Engineer: The target is Flavodoxin 1: MAITGIFFGSDTGNTENIAKMIQKQLGKDVADVHDIAKSSKEDLEGYDILLLGIPTWYYGEAQCDWDDFFPTLEEIDFNGKLVALFGCGDQEDYAEYFCDALGTIRDIIEPRGATIVGHWPTAGYHFEASKGLADDDHFVGLAIDEDRQPELTAERVEKWVKQVSAELHLDDILNA

The starting nanobody, numbered sequentially along its chain, is: EVQLVESGGGLVQAGGSLRLSCVASGISISNNLLAWYRQPPGNERDWVATIGNVRIAYADSVKGRFTVSRDNAKNTLYLQMNSLEPEDTATYYCWDLIKKIWGQGTLVTVSS

The predicted pose of the binder on its target:
Amino acid sequence: MAITGIFFGSDTGNTENIAKMIQKQLGKDVADVHDIAKSSKEDLEGYDILLLGIPTWYYGEAQCDWDDFFPTLEEIDFNGKLVALFGCGDQEDYAEYFCDALGTIRDIIEPRGATIVGHWPTAGYHFEASKGLADDDHFVGLAIDEDRQPELTAERVEKWVKQVSAELHLDDILNA
Amino acid sequence: EVQLVESGGGLVQAGGSLRLSCVASGISISNNLLAWYRQPPGNERDWVATIGNVRIAYADSVKGRFTVSRDNAKNTLYLQMNSLEPEDTATYYCWDLIKKIWGQGTLVTVSS
Repeated sequence: MAITGIFFGSDTGNTENIAKMIQKQLGKDVADVHDIAKSSKEDLEGYDILLLGIPTWYYGEAQCDWDDFFPTLEEIDFNGKLVALFGCGDQEDYAEYFCDALGTIRDIIEPRGATIVGHWPTAGYHFEASKGLADDDHFVGLAIDEDRQPELTAERVEKWVKQVSAELHLDDILNA
Repeated sequence: EVQLVESGGGLVQAGGSLRLSCVASGISISNNLLAWYRQPPGNERDWVATIGNVRIAYADSVKGRFTVSRDNAKNTLYLQMNSLEPEDTATYYCWDLIKKIWGQGTLVTVSS
């Protein structure tokens, strides 16, 4: 059982593919990958370091498996856990709701003690509004747009994983 | 006001044992993510072990010889070091991954 748990929800497979890219970069010895649709409260509780991946649909709606899990997520004590968030959205067709689901998860877990790392710049995105902001210039996690900017995904994931690895001291663990 | 203070370092012969303590004040070691690091003379700081609420992870170089534990009542993290080798000579630090705070370090010297 790895030190890091990656939990994704995915309908079209994009967020699942991103979760697997993250695991590949961290290493299978460092990170396990789980589908939230098949996960329990105890599965999330079994990790001190969590990477949570959620796409945003339509007018800011969370992916359905995550939406079903939210009551369970509200039962978890996140004190002592480090969490990084990632997710997909469409910055053009849903420009007022871009990656809102990142904010939805943040709003559940942060009051419950989670320490969130992996804030990501809004520079290079073209959206109107997002509930997934940490501040004026950062998303609370990695925002990916496979519909409008698919050519940027690999570079964004690579850079974000390096940033998160440093913030979590996973680079030290990888080099041990 | 938040502090981590290591103690228990000293000189020990190869094959010996030593137990280090890291006493926390201003923070709780419960519901926390803590680590031991070491810095050999003239080298960079190396990861030794990490302890969270649910698991402990060890560097390959110390697996089976070192054990991390904690005493919540004393707000203290421990590193039990057995079968010590000269390569274990270093200043040992505790680190809080959440608060991003280092202790001051305690020197361990393993003689051959």

Analyst: All structures and binding changes here are computed predictions, not measurements.

Engineer: Should I expect the nanobody swaps V54R/K100R to leave binding intact, or change it?

Analyst: Change it, much for the worse, by prediction. V54 in CDR2 rests against target G46 and Y47, its backbone hydrogen-bonding to target D48, while K100 in CDR3 only grazes target E167. The variant has no reliable bound pose, and the two swaps' effects can't be separated.

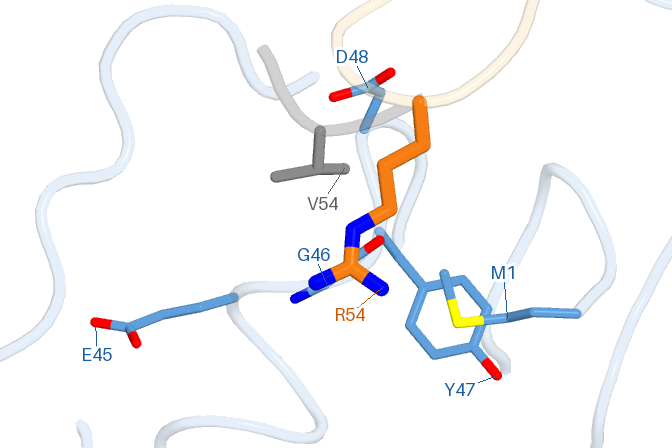
V54R near target G46, Y47 and D48, with the old side chain gray, the new one orange and target residues blue. Throughout, dashed lines are the polar contacts of just the one model drawn; the discussion ignores those that don't recur across predictions.

Engineer: Which way does L33Y/G52N shift affinity?

Analyst: Downward; predicted affinity drops steeply. L33 in CDR1 nestles against target D48, I49 and L82, and G52 in CDR2 brushes target D48. Both swaps add bulk and polarity, so either might crowd this patch, but no dependable complex emerges to show it.

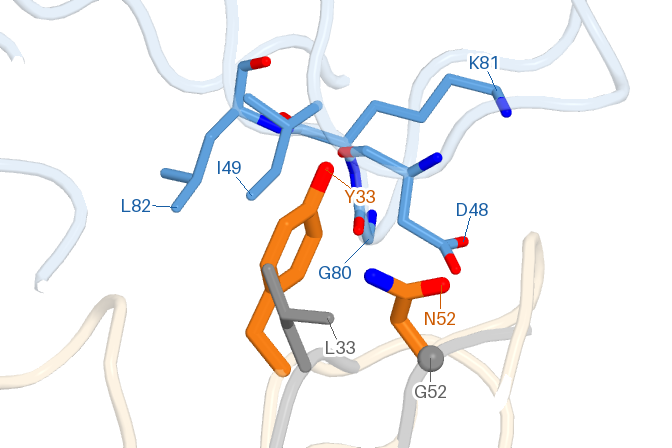
L33Y/G52N laid onto the earlier design's pose, near target D48, I49 and L82.

Engineer: If G52R/R55N were built, would it beat the current lead?

Analyst: Probably not; it's predicted to fall far short, with no settled pose. R55 in CDR2 lies along target M1, A2 and I3, hydrogen-bonding to the backbone of the first two. Shortening it could cost those contacts, or arginine may not fit where glycine sits.

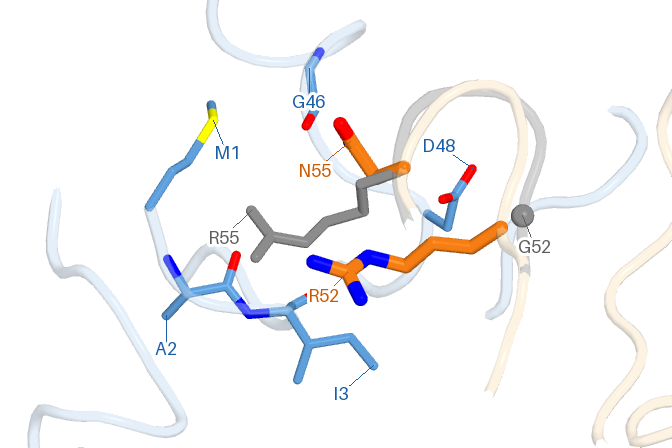
G52R/R55N laid onto the earlier design's pose, near target M1, A2, I3 and D48.

Engineer: Does N31L give better affinity than the current lead has?

Analyst: No, much poorer predicted affinity. N31 in CDR1 sits against target N79 and shares a backbone-to-backbone hydrogen bond with target G80. The variant can't be placed reliably; a greasy leucine may be a poor partner for that polar loop.

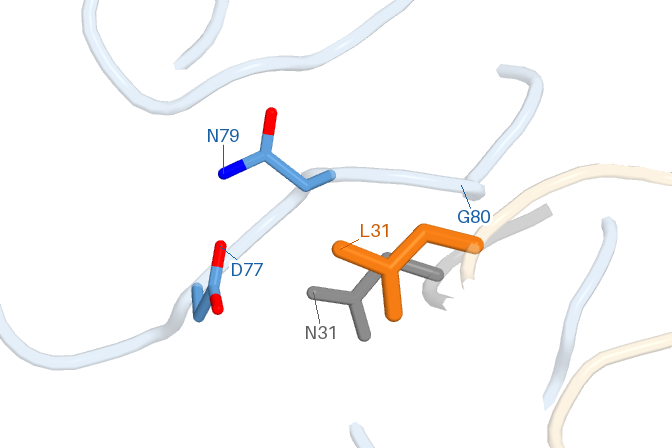
N31L near target D77, N79 and G80.

Engineer: Briefly, how does V54K change binding?

Analyst: It severely erodes predicted binding, leaving no trustworthy pose. Lysine might seem suited to the acidic target D48, but compact valine may better support the neighboring backbone hydrogen bond to that residue.

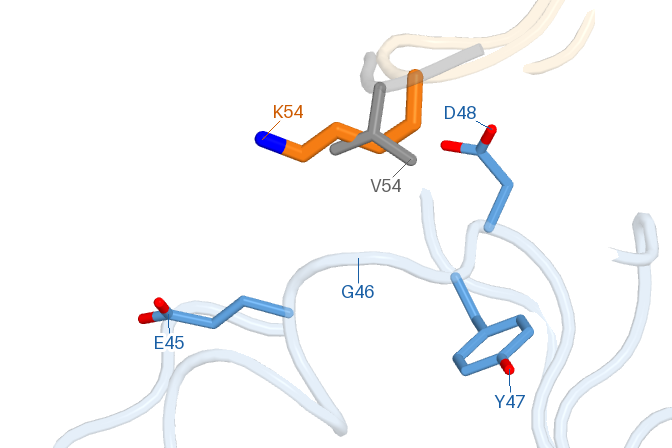
V54K near target E45, G46, Y47 and D48.

Engineer: Would ordering L33E give me a better binder?

Analyst: No, a far worse one is predicted, without a clear binding mode. Glutamate would put negative charge beside target D48 and against the hydrophobic target I49 and L82, plausibly unfavorable on both counts.

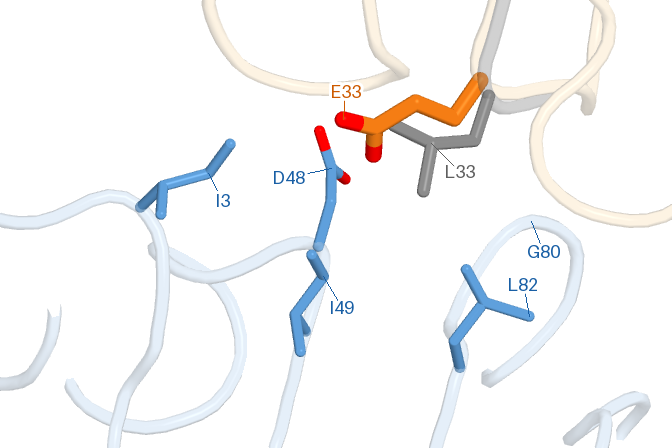
L33E near target D48, I49 and L82.

Engineer: Should I expect G52H to preserve binding, or change it?

Analyst: Expect a large change for the worse. Glycine has no side chain yet already skims target D48, so a ring may lack room or distort CDR2. With no credible pose, that remains an inference.

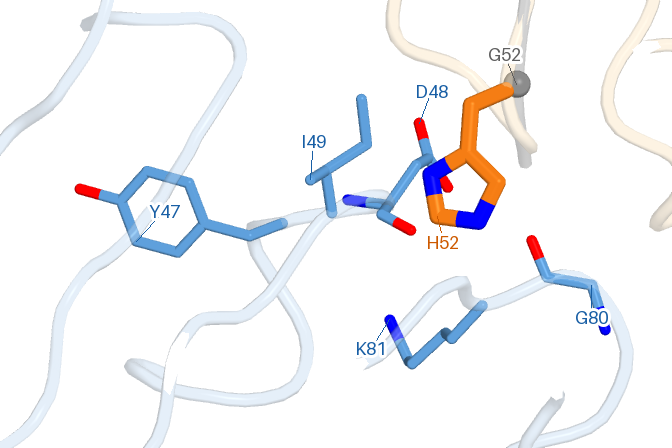
G52H laid onto the earlier design's pose, near target Y47, D48 and I49.

Engineer: Predict the direction in which L97F shifts affinity.

Analyst: Neither direction; predicted affinity is about unchanged. L97 in CDR3 hardly reaches target L82 and L168, whereas phenylalanine settles against both. The contacts don't explain why that brings no gain. The starting design remains the current lead.

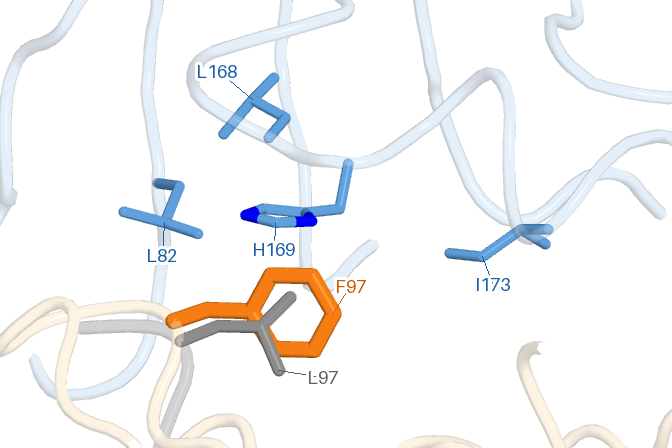
L97F near target L82 and L168.

Engineer: Would N32D/V54P, once built, outdo the current lead?

Analyst: Probably not; modelled binding falls far short, with no convincing pose. N32 in CDR1 only lightly meets target G80. Proline lacks an amide hydrogen, which could break V54's backbone bond to target D48, but the new aspartate may also contribute.

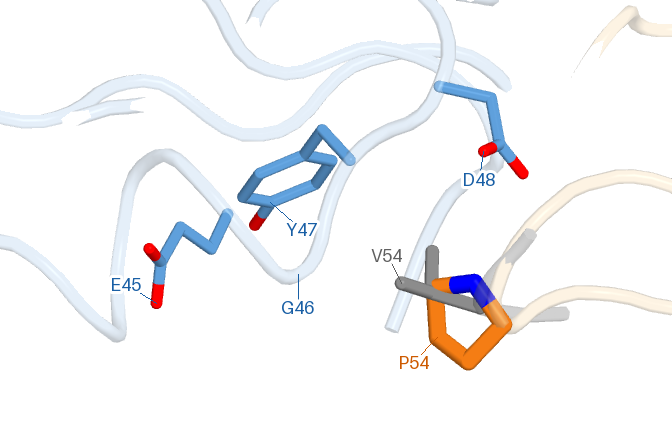
V54P near target G46, Y47 and D48.

Engineer: Does N31Y improve on the current lead's affinity?

Analyst: No, computed affinity is far poorer and the placement uncertain. Like leucine, tyrosine replaces a small amide beside target N79 and G80, suggesting this loop prefers a compact, polar neighbor.

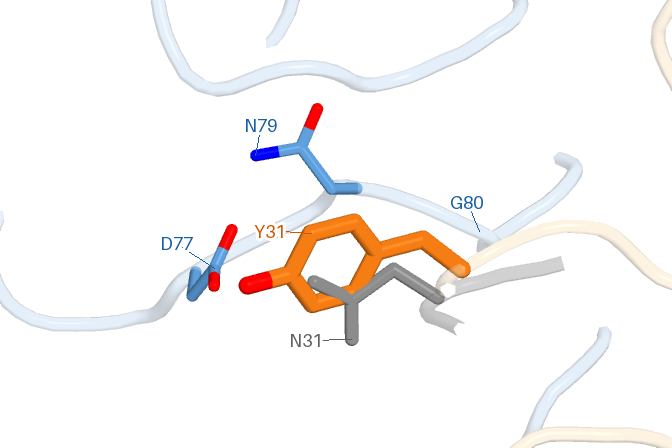
N31Y near target D77, N79 and G80.

Engineer: What does L33F do to binding?

Analyst: It erodes predicted binding badly. Phenylalanine keeps leucine's hydrophobic character beside target I49 and L82, yet yields no reliable complex. Its rigid ring may be hard to accommodate in this particular design.

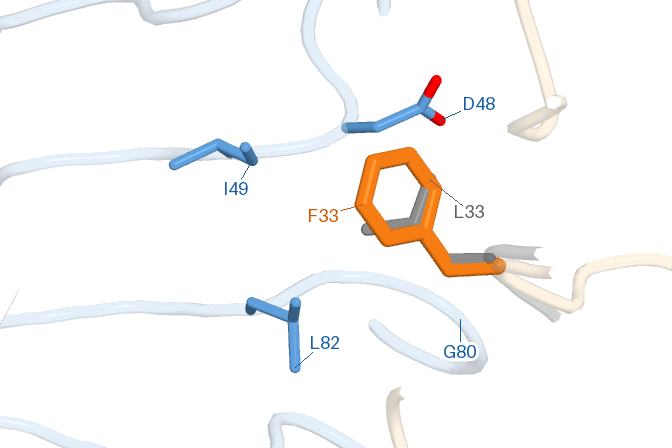
L33F near target D48, I49 and L82.

Engineer: Would I get a better binder by ordering N53D/V54L?

Analyst: No, a much worse one by prediction, with its pose unresolved. N53 in CDR2 hydrogen-bonds to the backbone of target N79, and both original residues bond through their own backbones to target D48. Aspartate could repel that acid, or leucine could fit poorly; this round can't distinguish them.

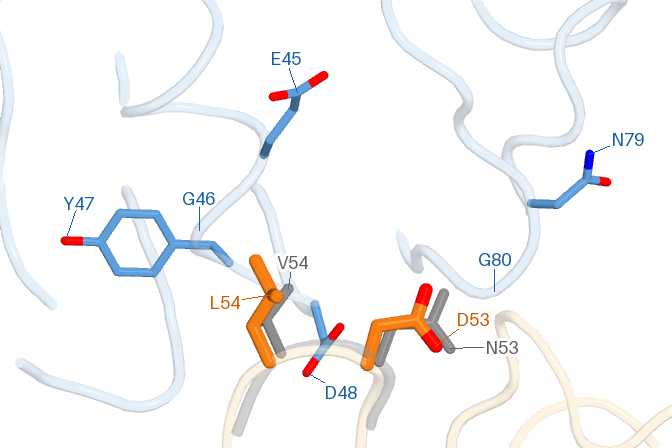
N53D/V54L near target G46, D48 and N79.

Engineer: Should A57L leave binding intact, or change it?

Analyst: Change it, for the better, the predictions say. A57 in CDR2 scarcely reaches target I3, while leucine packs against it, a hydrophobic pairing that probably explains the gain. Elsewhere, binder V54 trades contact with target Y47 for D48, and binder L33 loses target I49. The A57L design becomes the current lead.

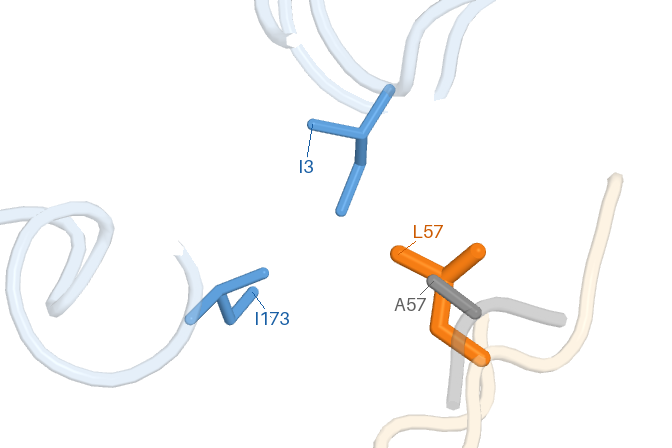
A57L near target I3 and I173.

Engineer: With A57L in place, which way does L33F shift affinity?

Analyst: Neither way; expected affinity is about the same, so leucine stays. Phenylalanine keeps target D48 and L82 and recovers I49, while binder L97 gains contact with target L168 and H169. A previously damaging swap is now tolerated, perhaps because L57 steadies the interface.

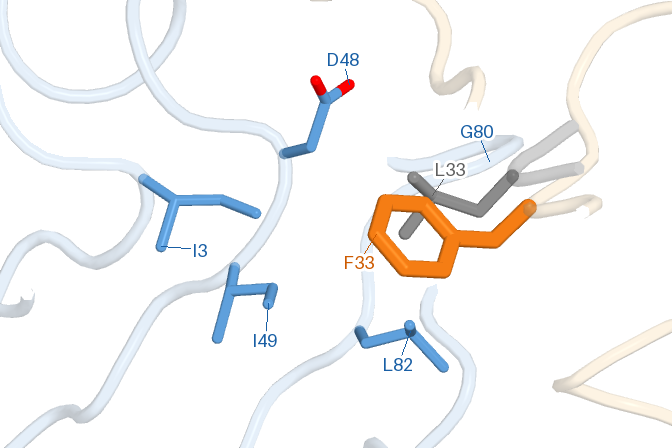
L33F near target I3, D48, I49 and L82.

Engineer: Assuming V54R were built on the current lead, would it bind better?

Analyst: Probably not; it's predicted to fall short. Arginine keeps target G46 and reaches M1, but loses valine's packing and backbone hydrogen bond with target D48. Binder N31 also lets go of target N79 and G80, suggesting the disturbance spreads to CDR1.

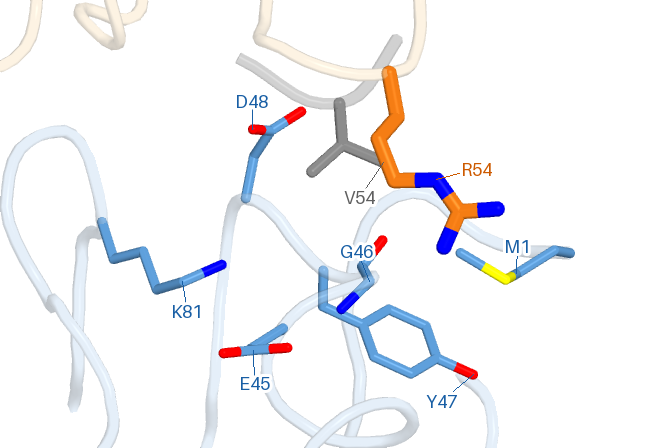
V54R near target M1, G46 and D48.

Engineer: Does L33M/A59L give better affinity than the current lead?

Analyst: Yes, better predicted affinity. Flexible methionine retains target D48 and L82 and adds I49. In CDR2, A59 has no consistent target contact, whereas leucine reaches target A176. Either hydrophobic addition could be responsible, and both carry forward alongside A57L.

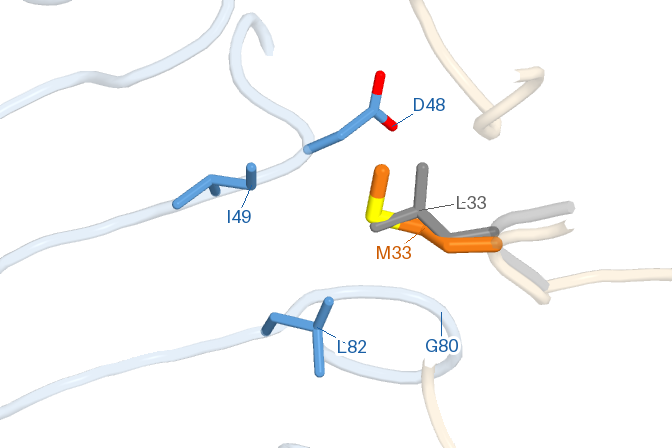
L33M near target D48, I49 and L82.

Engineer: Explain briefly how N32Q/R55N affects binding.

Analyst: It leaves predicted binding about as is, and neither swap is kept. Glutamine gives up N32's faint touch on target G80. In the current lead, R55 lies against target M1 and bonds through its backbone to target D48. Asparagine keeps that bond, exchanges target M1 for packing against I3 and D48, and adds a hydrogen bond to the latter's backbone. Gains and losses may cancel.

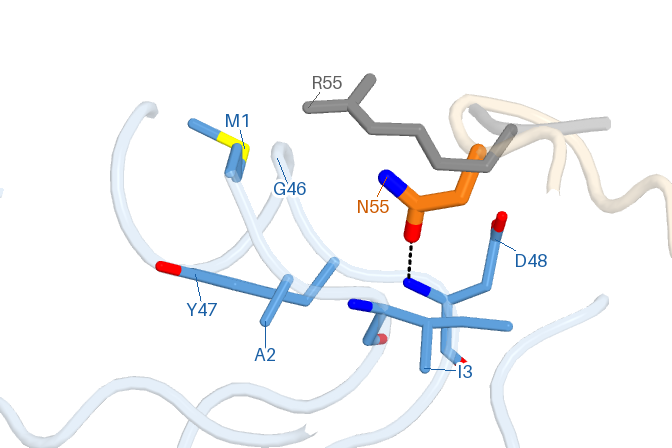
R55N near target M1, I3 and D48.

Engineer: Would ordering W95F give me a better binder than I have now?

Analyst: Yes, a better binder is predicted, and the swap is kept. Either ring at this CDR3 position rests against target H169. Binder Y37 loses its hydrogen bond to that histidine, and binder I98 loses target G80. The smaller ring may fit more comfortably, but the contacts don't explain the gain.

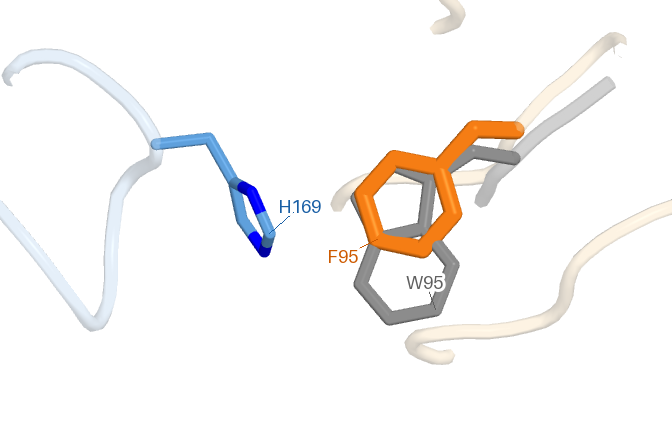
W95F near target H169.

Engineer: Which design comes out best overall?

Analyst: L33M/A57L/A59L/W95F, with a confidently modelled interface and far better predicted binding than the start. Its sequence is: EVQLVESGGGLVQAGGSLRLSCVASGISISNNMLAWYRQPPGNERDWVATIGNVRILYLDSVKGRFTVSRDNAKNTLYLQMNSLEPEDTATYYCFDLIKKIWGQGTLVTVSS

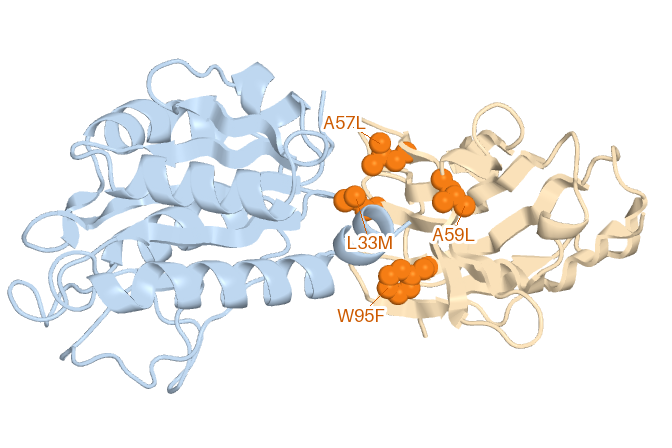
The whole final complex, with the target pale blue, the binder pale orange and the side chains of L33M/A57L/A59L/W95F as orange spheres.

Engineer: What does this target want from a binder?

Analyst: The predictions favor a polar anchor flanked by hydrophobic packing. The backbones of binder N53, V54 and R55 hydrogen-bond to target D48, while the small, polar binder N31 holds target N79 and G80. Glycine at binder position 52 and compact valine at 54 appear to suit that anchor.

Around it, they favor leucine at 57 against target I3, phenylalanine at 95 against target H169 and, as a pair, methionine at 33 against target I49 and L82 with leucine at 59 against target A176. Framework Y37 and W47 meet the target helix around D172, and binder I98 covers target L82 and T115, though alternatives at those three are untested.

They argue against enlarging binder G52, putting leucine or tyrosine at 31, an acid at 33, or a long, positive side chain at 54. An aromatic ring at 33 is neutral at best, and extra contacts alone don't guarantee stronger predicted binding.